The target was a DUF3060 domain-containing protein from Mycobacteriaceae. Its site, a surface formed mainly by strands and loops, was addressed with an antibody Fv. All structures and outcomes were computed predictions, and no binding was measured.

Target sequence: MKWTTVGAALLCFAAGMAGGLAGGAPSAHAVPGDIHVYGVHETRTLDCNGGTLFINGVNNTVHAMGNCWAVTMQGSQNTVIAETIVNDVTVYGYDQTVYYHNGDPLLFDRGRELGMTNRLQRVAA

Starting Fv, numbered sequentially along each chain: VH: EVQLVQSGAEVKKPGESLKISCKGSGYTFTDYSIGWVRQMPGKGLEWMGIIDPDDSITRYSPSFQGQVTISADKSISTAYLQWSSLKASDTAMYYCARRLGPGSNSSGLHYWGQGTLVTVSS VL: QSVLTQPPSVSGAPGQRVTISCTGSSSNIGAGFRVHWYQQLPGTAPKLLIYGNNQRPSGVPDRFSGSKSGTSASLAITGLQSEDEADYYCQSYDVSLSSNVFGGGTKLTVL

Here is the predicted structure of the unmutated complex.
């Protein structure tokens, strides 16, 4: 399963909005569900509440509580620590880290396919 | 236009093997998972399992683990559902379906095949 | 018994509003997982009607709406029309089964 270049566009958007969205509200959509993190050097704690967490920034740390359907990461040097990821983890870019305690998601390291270094691991609860 | 075209109806006897197909077109086949859904005569929809066609990783619902084989041939954009030994209780309509998109709200099944009726009788 | 519980049938006259419930538990809808709705016209494949609790795909009229609260979800159909006569299924994910799950289905009859 492959992502298109949508992630690259979101990375550019996040970089351009770093100053505007740092520490902002998580609900950017009219419909409840997915969570987008665009910050730079931010630390956030949030509840996935069955939705997908999209990370599209630089050097952010996200503590994802509850049940995440999926985690999709673009950008670089971001870290996600999740309680549960159900469906998939898909990572683009480099030096990205996803740790999760529960779930058996499919792990797609698209950065490694391009010679980039990412870390996608289940860790002990 | 996204289409999922399934193989034709099958009439089989108990104990026979069967492989039915689902061909995707109008999109990049390896970018989206294909799920399979059973509907027994007069009954509701049942989730069977799913395959990521890029790497052939599959997941089955507990009721179907070990009962069927889901596979794909990405070179011809085709997913398969397969039985090694059919039972009369396998008589049903079988649908393949694709998620709406790769993102979070994509757990919904937006594109469906037309169905393949499998009849297993002695 | 289905993991998600729906009434077996509902009915309404043209122009009326009907609702179809989908009752789950703390391991599926109550765990935050989204609810999707499908319409199955007689003799046809299911069609996605609502996804992500309350989102309509392109081409689905706004008289169809979805909602979710607690461990349950509801599909509402306003301005009921004869072509709405179909079977309706809810669907979510159940973490204890590690699987997608469907409701048992609801037959809508237009009087």
């Amino acid at each position: 399963m492959k992502w298109t270049t949508v992630g690259a566009a979101l990375l550019c958007f996040a970089a351009g909005m770093a100053g505007g969205l740092a520490g902002g509200a998580p609900s950017a959509h009219a419909v409840p569900g997915d969570i987008h993190v665009y910050g730079v050097h931010e630390t956030r704690t949030l509840d996935c509440n069955g939705g997908t967490l999209f990370i599209n920034g630089v050097n952010n740390t996200v503590h994802a509580m509850g049940n995440c359907w999926a985690v999709t990461m673009q950008g670089s040097q971001n870290t996600v620590i999740a309680e549960t990821i159900v469906n998939d983890v898909t990572v683009y870019g480099y030096d990205q880290t996803v740790y999760y305690h529960n779930g058996d998601p499919l792990l797609f390291d698209r950065g490694r396919e391009l010679g980039m270094t990412n870390r996608l691991q289940r860790v002990a609860a | 236009e996204v289409q999922l075209v399934q193989s034709g109806a099958e009439v089989k006897k108990p104990g026979e093997s069967l492989k039915i197909s689902c061909k995707g077109s109008g999109y990049t086949f390896t970018d989206y998972s294909i799920g399979w859904v059973r509907q027994m005569p007069g009954k509701g929809l049942e989730w069977m399992g799913i395959i990521d066609p890029d790497d052939s990783i599959t997941r089955y619902s507990p009721s179907f683990q070990g009962q069927v084989t889901i596979s794909a041939d990405k070179s011809i954009s085709t997913a398969y559902l397969q039985w090694s030994s059919l039972k009369a209780s396998d008589t049903a309509m079988y649908y393949c379906a694709r998620r709406l998109g790769p993102g979070s709200n994509s757990s919904g099944l937006h594109y469906w095949g037309q169905g393949t009726l499998v009849t297993v009788s002695s | 018994q289905s993991v998600l519980t729906q009434p077996p049938s509902v009915s309404g006259a043209p122009g009326q509003r009907v609702t179809i419930s989908c009752t789950g538990s703390s391991s599926n809808i109550g765990a935050g997982f989204r609810v999707h709705w499908y319409q199955q016209l007689p003799g046809t494949a299911p069609k996605l009607l609502i996804y992500g609790n309350n989102q309509r795909p392109s081409g689905v009229p706004d008289r169809f709406s979805g909602s979710k609260s607690g461990t349950s979800a509801s599909l509402a159909i306003t301005g009921l029309q004869s072509e709405d006569e179909a079977d309706y299924y809810c669907q979510s994910y159940d973490v204890s089964l590690s699987s997608n799950v469907f409701g048992g289905g609801t037959k809508l009859t237009v009087l």

At the start, light-chain F33 and Y93 lay against target W69 and V86, while heavy-chain D52 and I57 met target F108 and L106, respectively. Light-chain A31 and R34 and heavy-chain R59 supplied hydrogen bonds. Each round modified the best design so far, called the parent.

## Round 1

Heavy-chain S104→N with light-chain R34→I scored far below the parent in silico. The serine had grazed target D34, T52 and W69, while the arginine had hydrogen-bonded to the backbone of target G33 and N49. The variant could not be placed reliably. Isoleucine cannot make those side-chain bonds, a plausible cause, although neither swap was isolated.

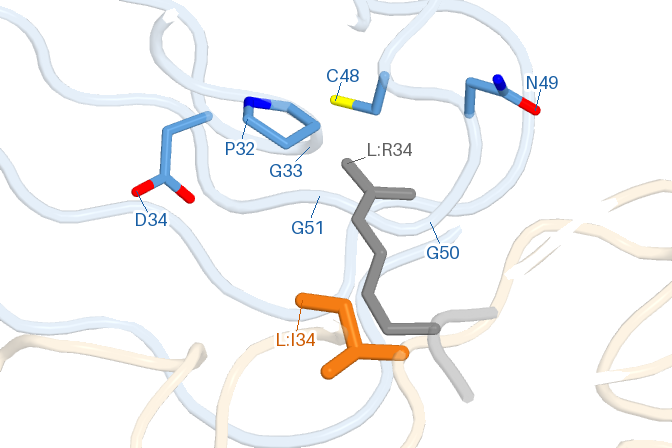
Light-chain R34→I near target G33, D34 and N49, with the old side chain gray, the new one orange and target residues blue. These views use one predicted model apiece and draw its polar contacts as dashes; the text follows the consensus of the predictions, so the two can differ.

## Round 2

With heavy-chain R99→K and N105→D and light-chain R34→Q, predicted affinity was far lower. Both heavy-chain residues had made only marginal contacts, R99 with target W69 and N87, and N105 with target D34. No dependable binding mode emerged. Glutamine can donate hydrogen bonds, but may have lacked the reach or charge to replace arginine.

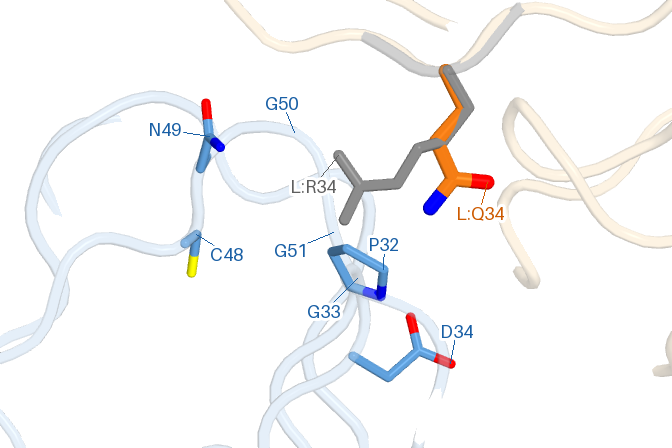
Light-chain R34→Q, overlaid on the parent's pose, beside target G33, D34 and N49.

## Round 3

Heavy-chain S104→M and light-chain Y93→L came out far behind in the prediction. The tyrosine had rested against target W69 and V86, and the variant's position was uncertain. Losing a flat ring beside the tryptophan, or crowding the same region with methionine, could have been responsible.

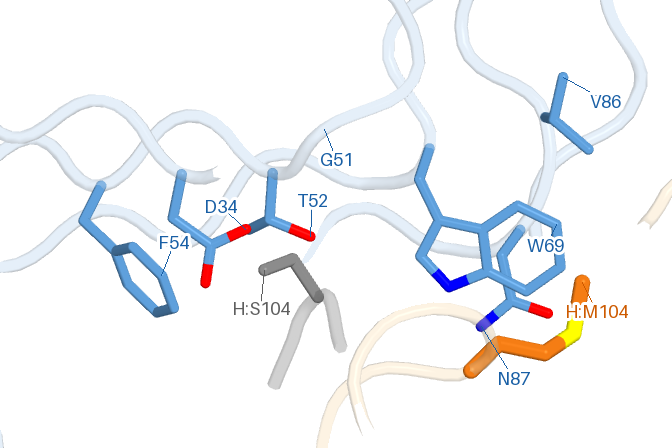
Heavy-chain S104→M, overlaid on the parent's pose, near target D34, T52 and W69.

## Round 4

Heavy-chain D55→E and light-chain Y93→F outperformed the parent in silico, and both were carried forward. Phenylalanine preserved the packing with target W69 and V86, suggesting that the ring mattered more than the hydroxyl. Glutamate, like the aspartate before it, only brushed target F108. These similar contacts did not explain the gain.

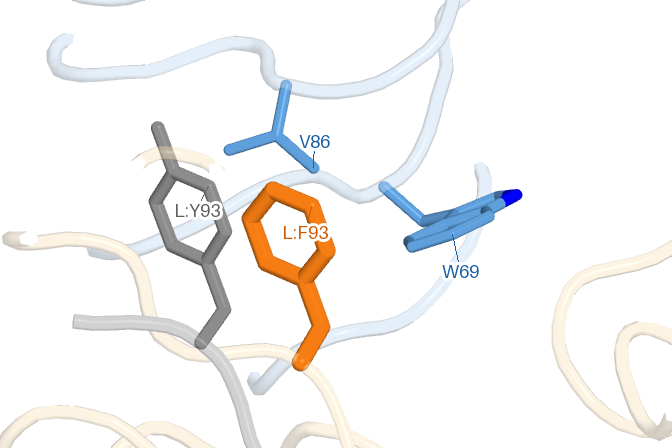
Light-chain Y93→F beside target W69 and V86.

## Round 5

Heavy-chain Y32→S and light-chain V95→I left predicted affinity essentially unchanged, and the parent was retained. The first swap removed a faint contact with target M1, while isoleucine skimmed target N67, T84 and V86 as valine had. Contacts gained by heavy-chain D52 and R59, and one lost by heavy-chain R99, brought no net benefit.

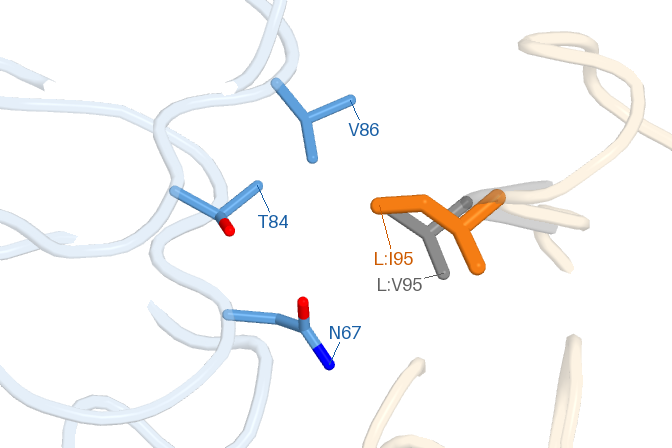
Light-chain V95→I near target N67, T84 and V86.

## Round 6

A variant carrying heavy-chain S104→E and S107→F was expected to be a much weaker binder. In the parent, heavy-chain S104 hydrogen-bonded to target D34 and lay against G51, and both serines contacted target W69. The Fv shifted, leaving glutamate only grazing target W69 and N87 and phenylalanine without a stable partner. The larger side chains probably fitted poorly, and target D34 may also have repelled the glutamate.

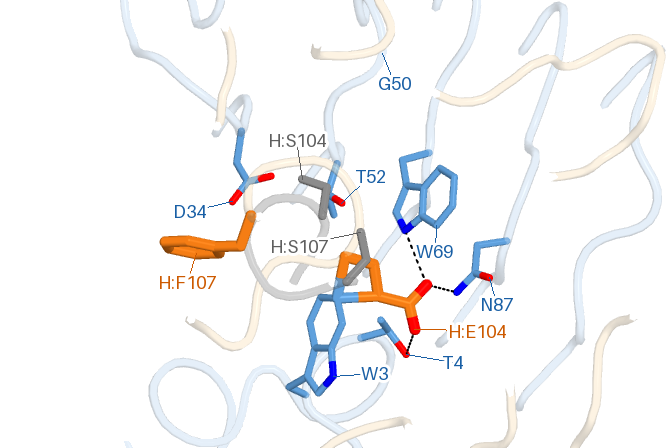
Heavy-chain S104→E and S107→F with target D34, W69 and N87.

## Round 7

Heavy-chain D54→F and S107→M underperformed in silico. Position 54 exchanged a slight contact with target K2 for packing against R110, and position 107 moved from target W69 to V31. In the shifted pose, heavy-chain R59 gained contact with target L106, but heavy-chain R99 also left W69. The new packing may not have compensated for the contacts lost at that tryptophan.

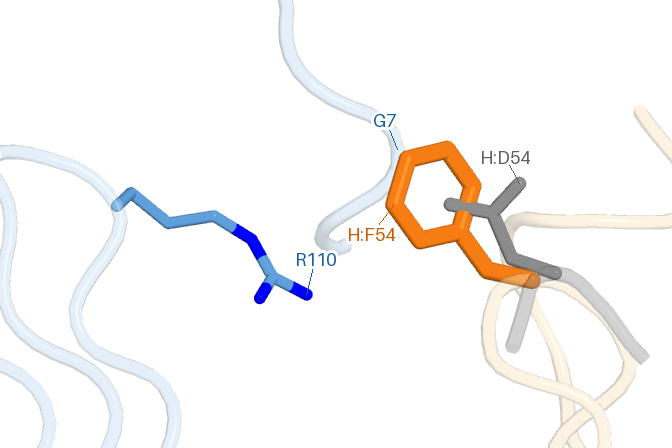
Heavy-chain D54→F near target G7 and R110, with the parent overlaid on the new pose.

## Round 8

After heavy-chain S33→T and light-chain R34→A, predicted affinity was much lower. The serine had scarcely reached target M1, whereas the arginine in this parent formed a salt bridge with target D34 and a hydrogen bond to the N49 backbone. Alanine's methyl group can supply neither, which probably explained why no reliable complex was obtained.

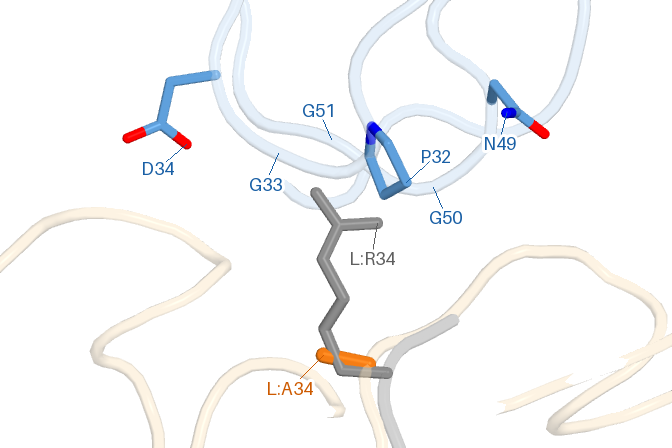
Light-chain R34→A beside target D34 and N49.

## Round 9

Heavy-chain Y32→F combined with light-chain R34→E fell far behind in the prediction. The tyrosine had only brushed target M1, and its replacement had been tolerated in round 5. The charge reversal was the likelier cause of the unresolved binding mode, since it put an acid where arginine had paired with acidic target D34.

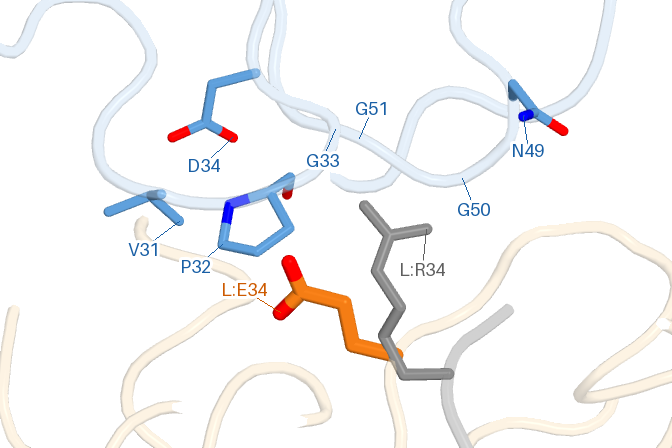
Light-chain R34→E near target G33, D34 and N49.

## Round 10

The heavy-chain swaps E55→L and R59→L gave a design expected to bind far more weakly. The glutamate had made little contact with target F108, but the arginine had hydrogen-bonded to the backbone of target V86 and N87 and to the N87 side chain. The variant had no trustworthy placement, plausibly because leucine could not serve those polar groups.

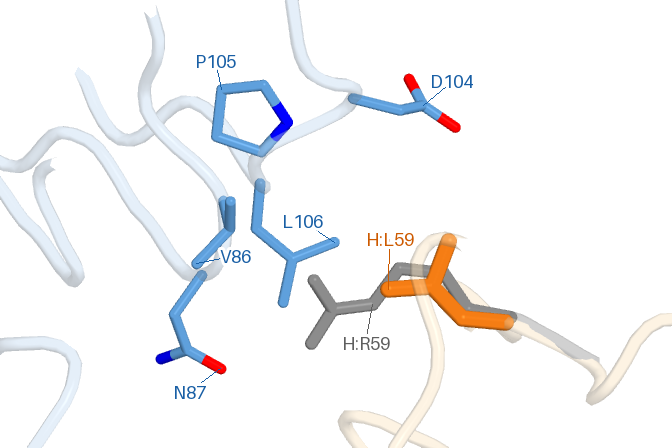
Heavy-chain R59→L, overlaid on the parent's pose, near target V86, N87 and D104.

## Round 11

Heavy-chain S104→T and S107→M, together with light-chain A31→R, scored far below the parent in the prediction. Both serines had contacted target W69, the first also bonding to target D34, and the alanine had skirted target N49, G50 and N67. All three swaps added bulk, so crowding was possible, but the complex was too uncertain to locate the cause.

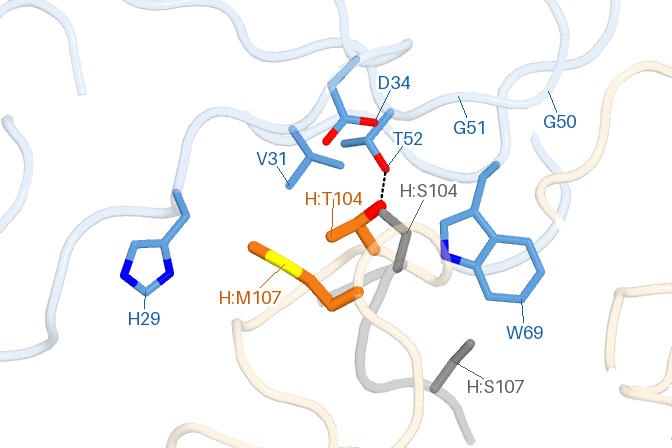
Heavy-chain S104→T and S107→M with target D34, G51 and W69.

## Round 12

Heavy-chain S106→D and H110→F, with the light-chain reversion F93→Y, came out ahead in the prediction and formed the new parent. Aspartate settled against target W69, where serine had made no lasting contact. Heavy-chain position 110 stayed off the interface, and the restored tyrosine kept the packing with target W69 and V86.

As the pose shifted, heavy-chain R99 left target W69, the heavy-chain S104 backbone bonded to target T52, and light-chain R34 reached target V31 and the P32 backbone. This rearrangement may have produced the gain, but no single swap could be credited.

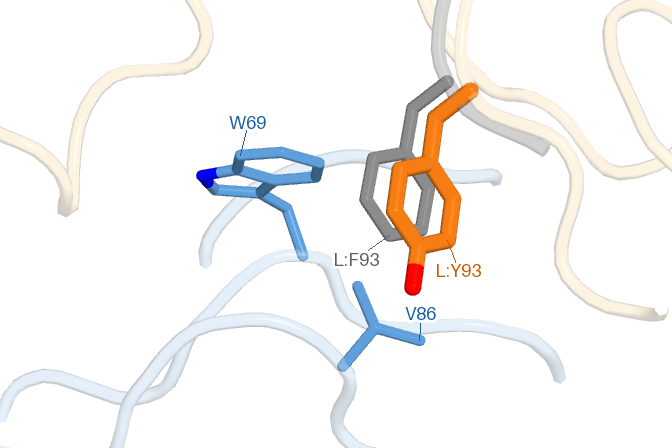
Light-chain F93→Y beside target W69 and V86.

## Round 13

With heavy-chain T30→V and N105→S, predicted affinity was higher, and both swaps were kept. Valine gave up faint contacts with target M1 and K2. Where asparagine had loosely approached target H29, V31, D34, F54 and W69, serine fitted against V31 and hydrogen-bonded to D34, suggesting that a shorter donor suited this spot. Heavy-chain D54 also gained a salt bridge with target R110, which may have contributed.

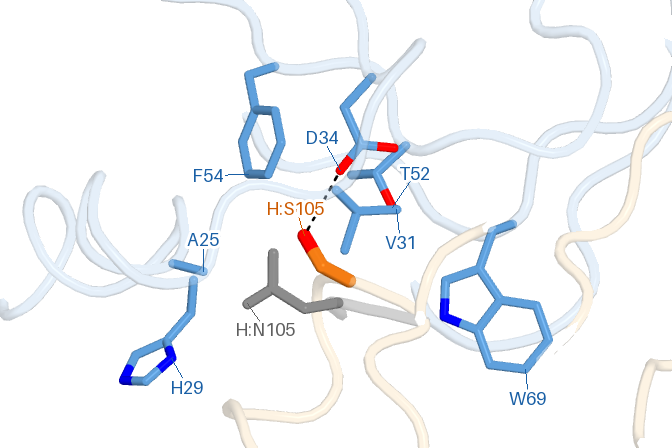
Heavy-chain N105→S among target H29, V31, D34 and W69.

## Round 14

Heavy-chain D54→F and L100→S finished about level with the parent in silico and were not adopted. The pose moved, the salt bridge to target R110 gave way to a glancing contact, and serine lost the leucine's packing against target H29. The contacts did not explain why these losses cost so little, but neither interaction appeared indispensable.

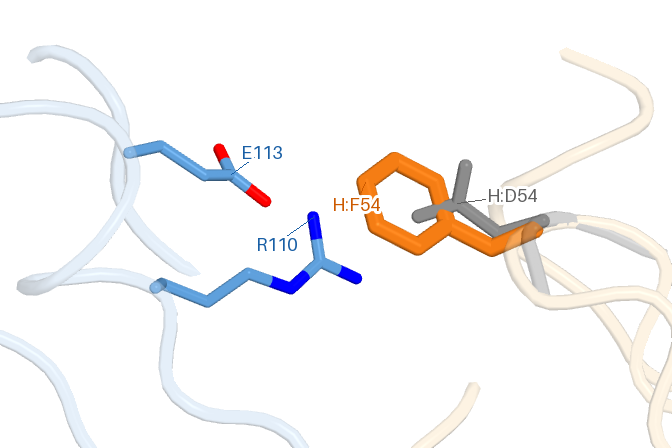
Heavy-chain D54→F near target R110 and E113, with the parent overlaid on the new pose.

## Round 15

Heavy-chain D52→F plus light-chain A31→V was expected to yield a weaker binder. Phenylalanine pressed against target L106 and F108, which aspartate had only grazed. However, the backbone hydrogen bond from light-chain position 31 to target N67 disappeared. The branched valine may have disturbed that close approach enough to outweigh the added hydrophobic contact.

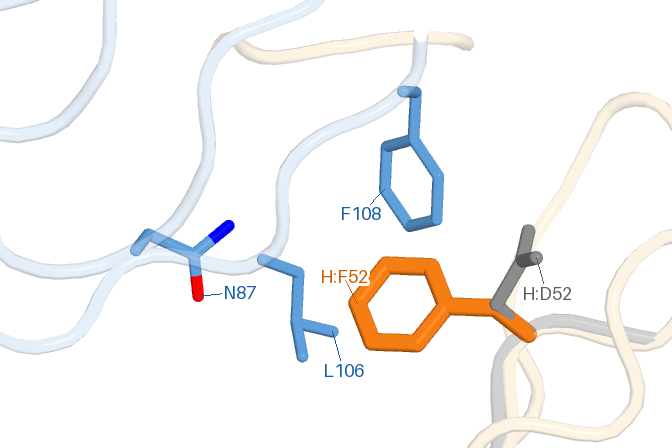
Heavy-chain D52→F near target L106 and F108, with the parent overlaid on the new pose.

## Round 16

Heavy-chain R59→Y and light-chain G32→I underperformed by a wide margin in silico. The arginine had bonded to target N87 and the D104 backbone while lying against L106, and the glycine had lightly touched target N49 and G50. No convincing pose was found. Tyrosine probably could not reproduce the arginine's bonds, and isoleucine may have strained the light-chain loop.

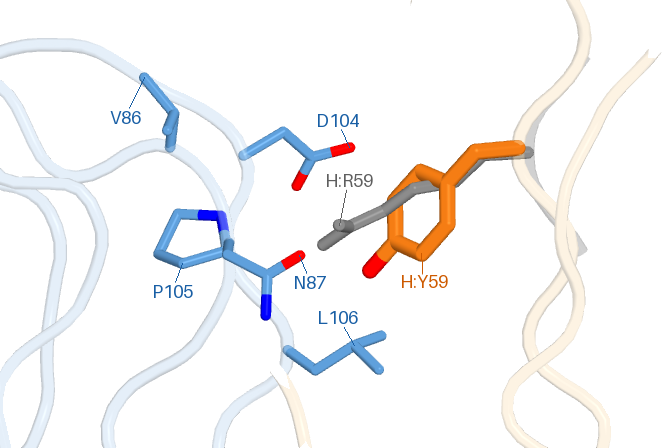
Heavy-chain R59→Y, overlaid on the parent's pose, beside target N87, D104 and L106.

## Round 17

For heavy-chain D106→S with light-chain R34→S and V95→I, predicted affinity was far lower. Light-chain S34 retained none of the arginine's contacts with target V31, P32, D34 and N49. Heavy-chain position 106 traded packing against target W69 for a slight touch on V31, while the isoleucine remained peripheral.

In the altered pose, heavy-chain R99 gained a bond to target N87, but heavy-chain R59 and S105 lost theirs to the target N87 backbone and D34, respectively. Removing the light-chain arginine was again a likely contributor.

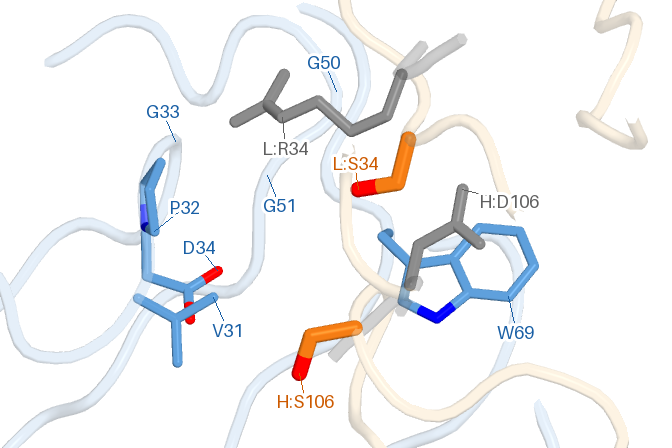
Light-chain R34→S and heavy-chain D106→S with target V31, P32, D34 and W69.

## The final design and what the predictions favored

The round 13 design was the best overall and was expected to be a much stronger binder than the start. It carried heavy-chain T30→V, D55→E, N105→S, S106→D and H110→F, with the original light chain.

Final Fv: VH: EVQLVQSGAEVKKPGESLKISCKGSGYTFVDYSIGWVRQMPGKGLEWMGIIDPDESITRYSPSFQGQVTISADKSISTAYLQWSSLKASDTAMYYCARRLGPGSSDSGLFYWGQGTLVTVSS VL: QSVLTQPPSVSGAPGQRVTISCTGSSSNIGAGFRVHWYQQLPGTAPKLLIYGNNQRPSGVPDRFSGSKSGTSASLAITGLQSEDEADYYCQSYDVSLSSNVFGGGTKLTVL

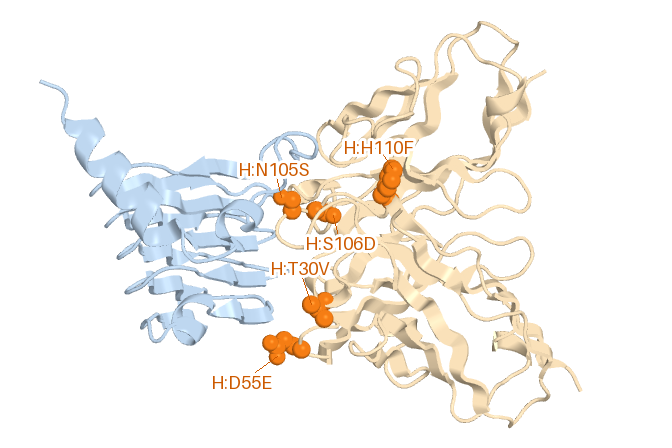
The final complex, with the target pale blue, the binder pale orange and side chains that differ from the start as orange spheres.

The predictions favored two arginine anchors: light-chain R34 for target D34 and nearby backbone, and heavy-chain R59 for target N87, L106 and the D104 backbone. Every variant replacing either fell far behind, although each also carried other swaps. Target W69 and V86 were covered by aromatic rings, from light-chain F33 and either tyrosine or phenylalanine at light-chain position 93.

In the third heavy-chain binding loop, the predictions favored compact polar residues: S104 near target T52, S105 bonding to target D34, D106 against target W69, and serine at 107. Heavy-chain E55 and I57 added packing against target F108 and L106, while heavy-chain D54 and L100 appeared more replaceable. The changes to avoid were removing either arginine, losing the ring at light-chain position 93, and enlarging heavy-chain positions 104 and 107 or light-chain positions 31 and 32.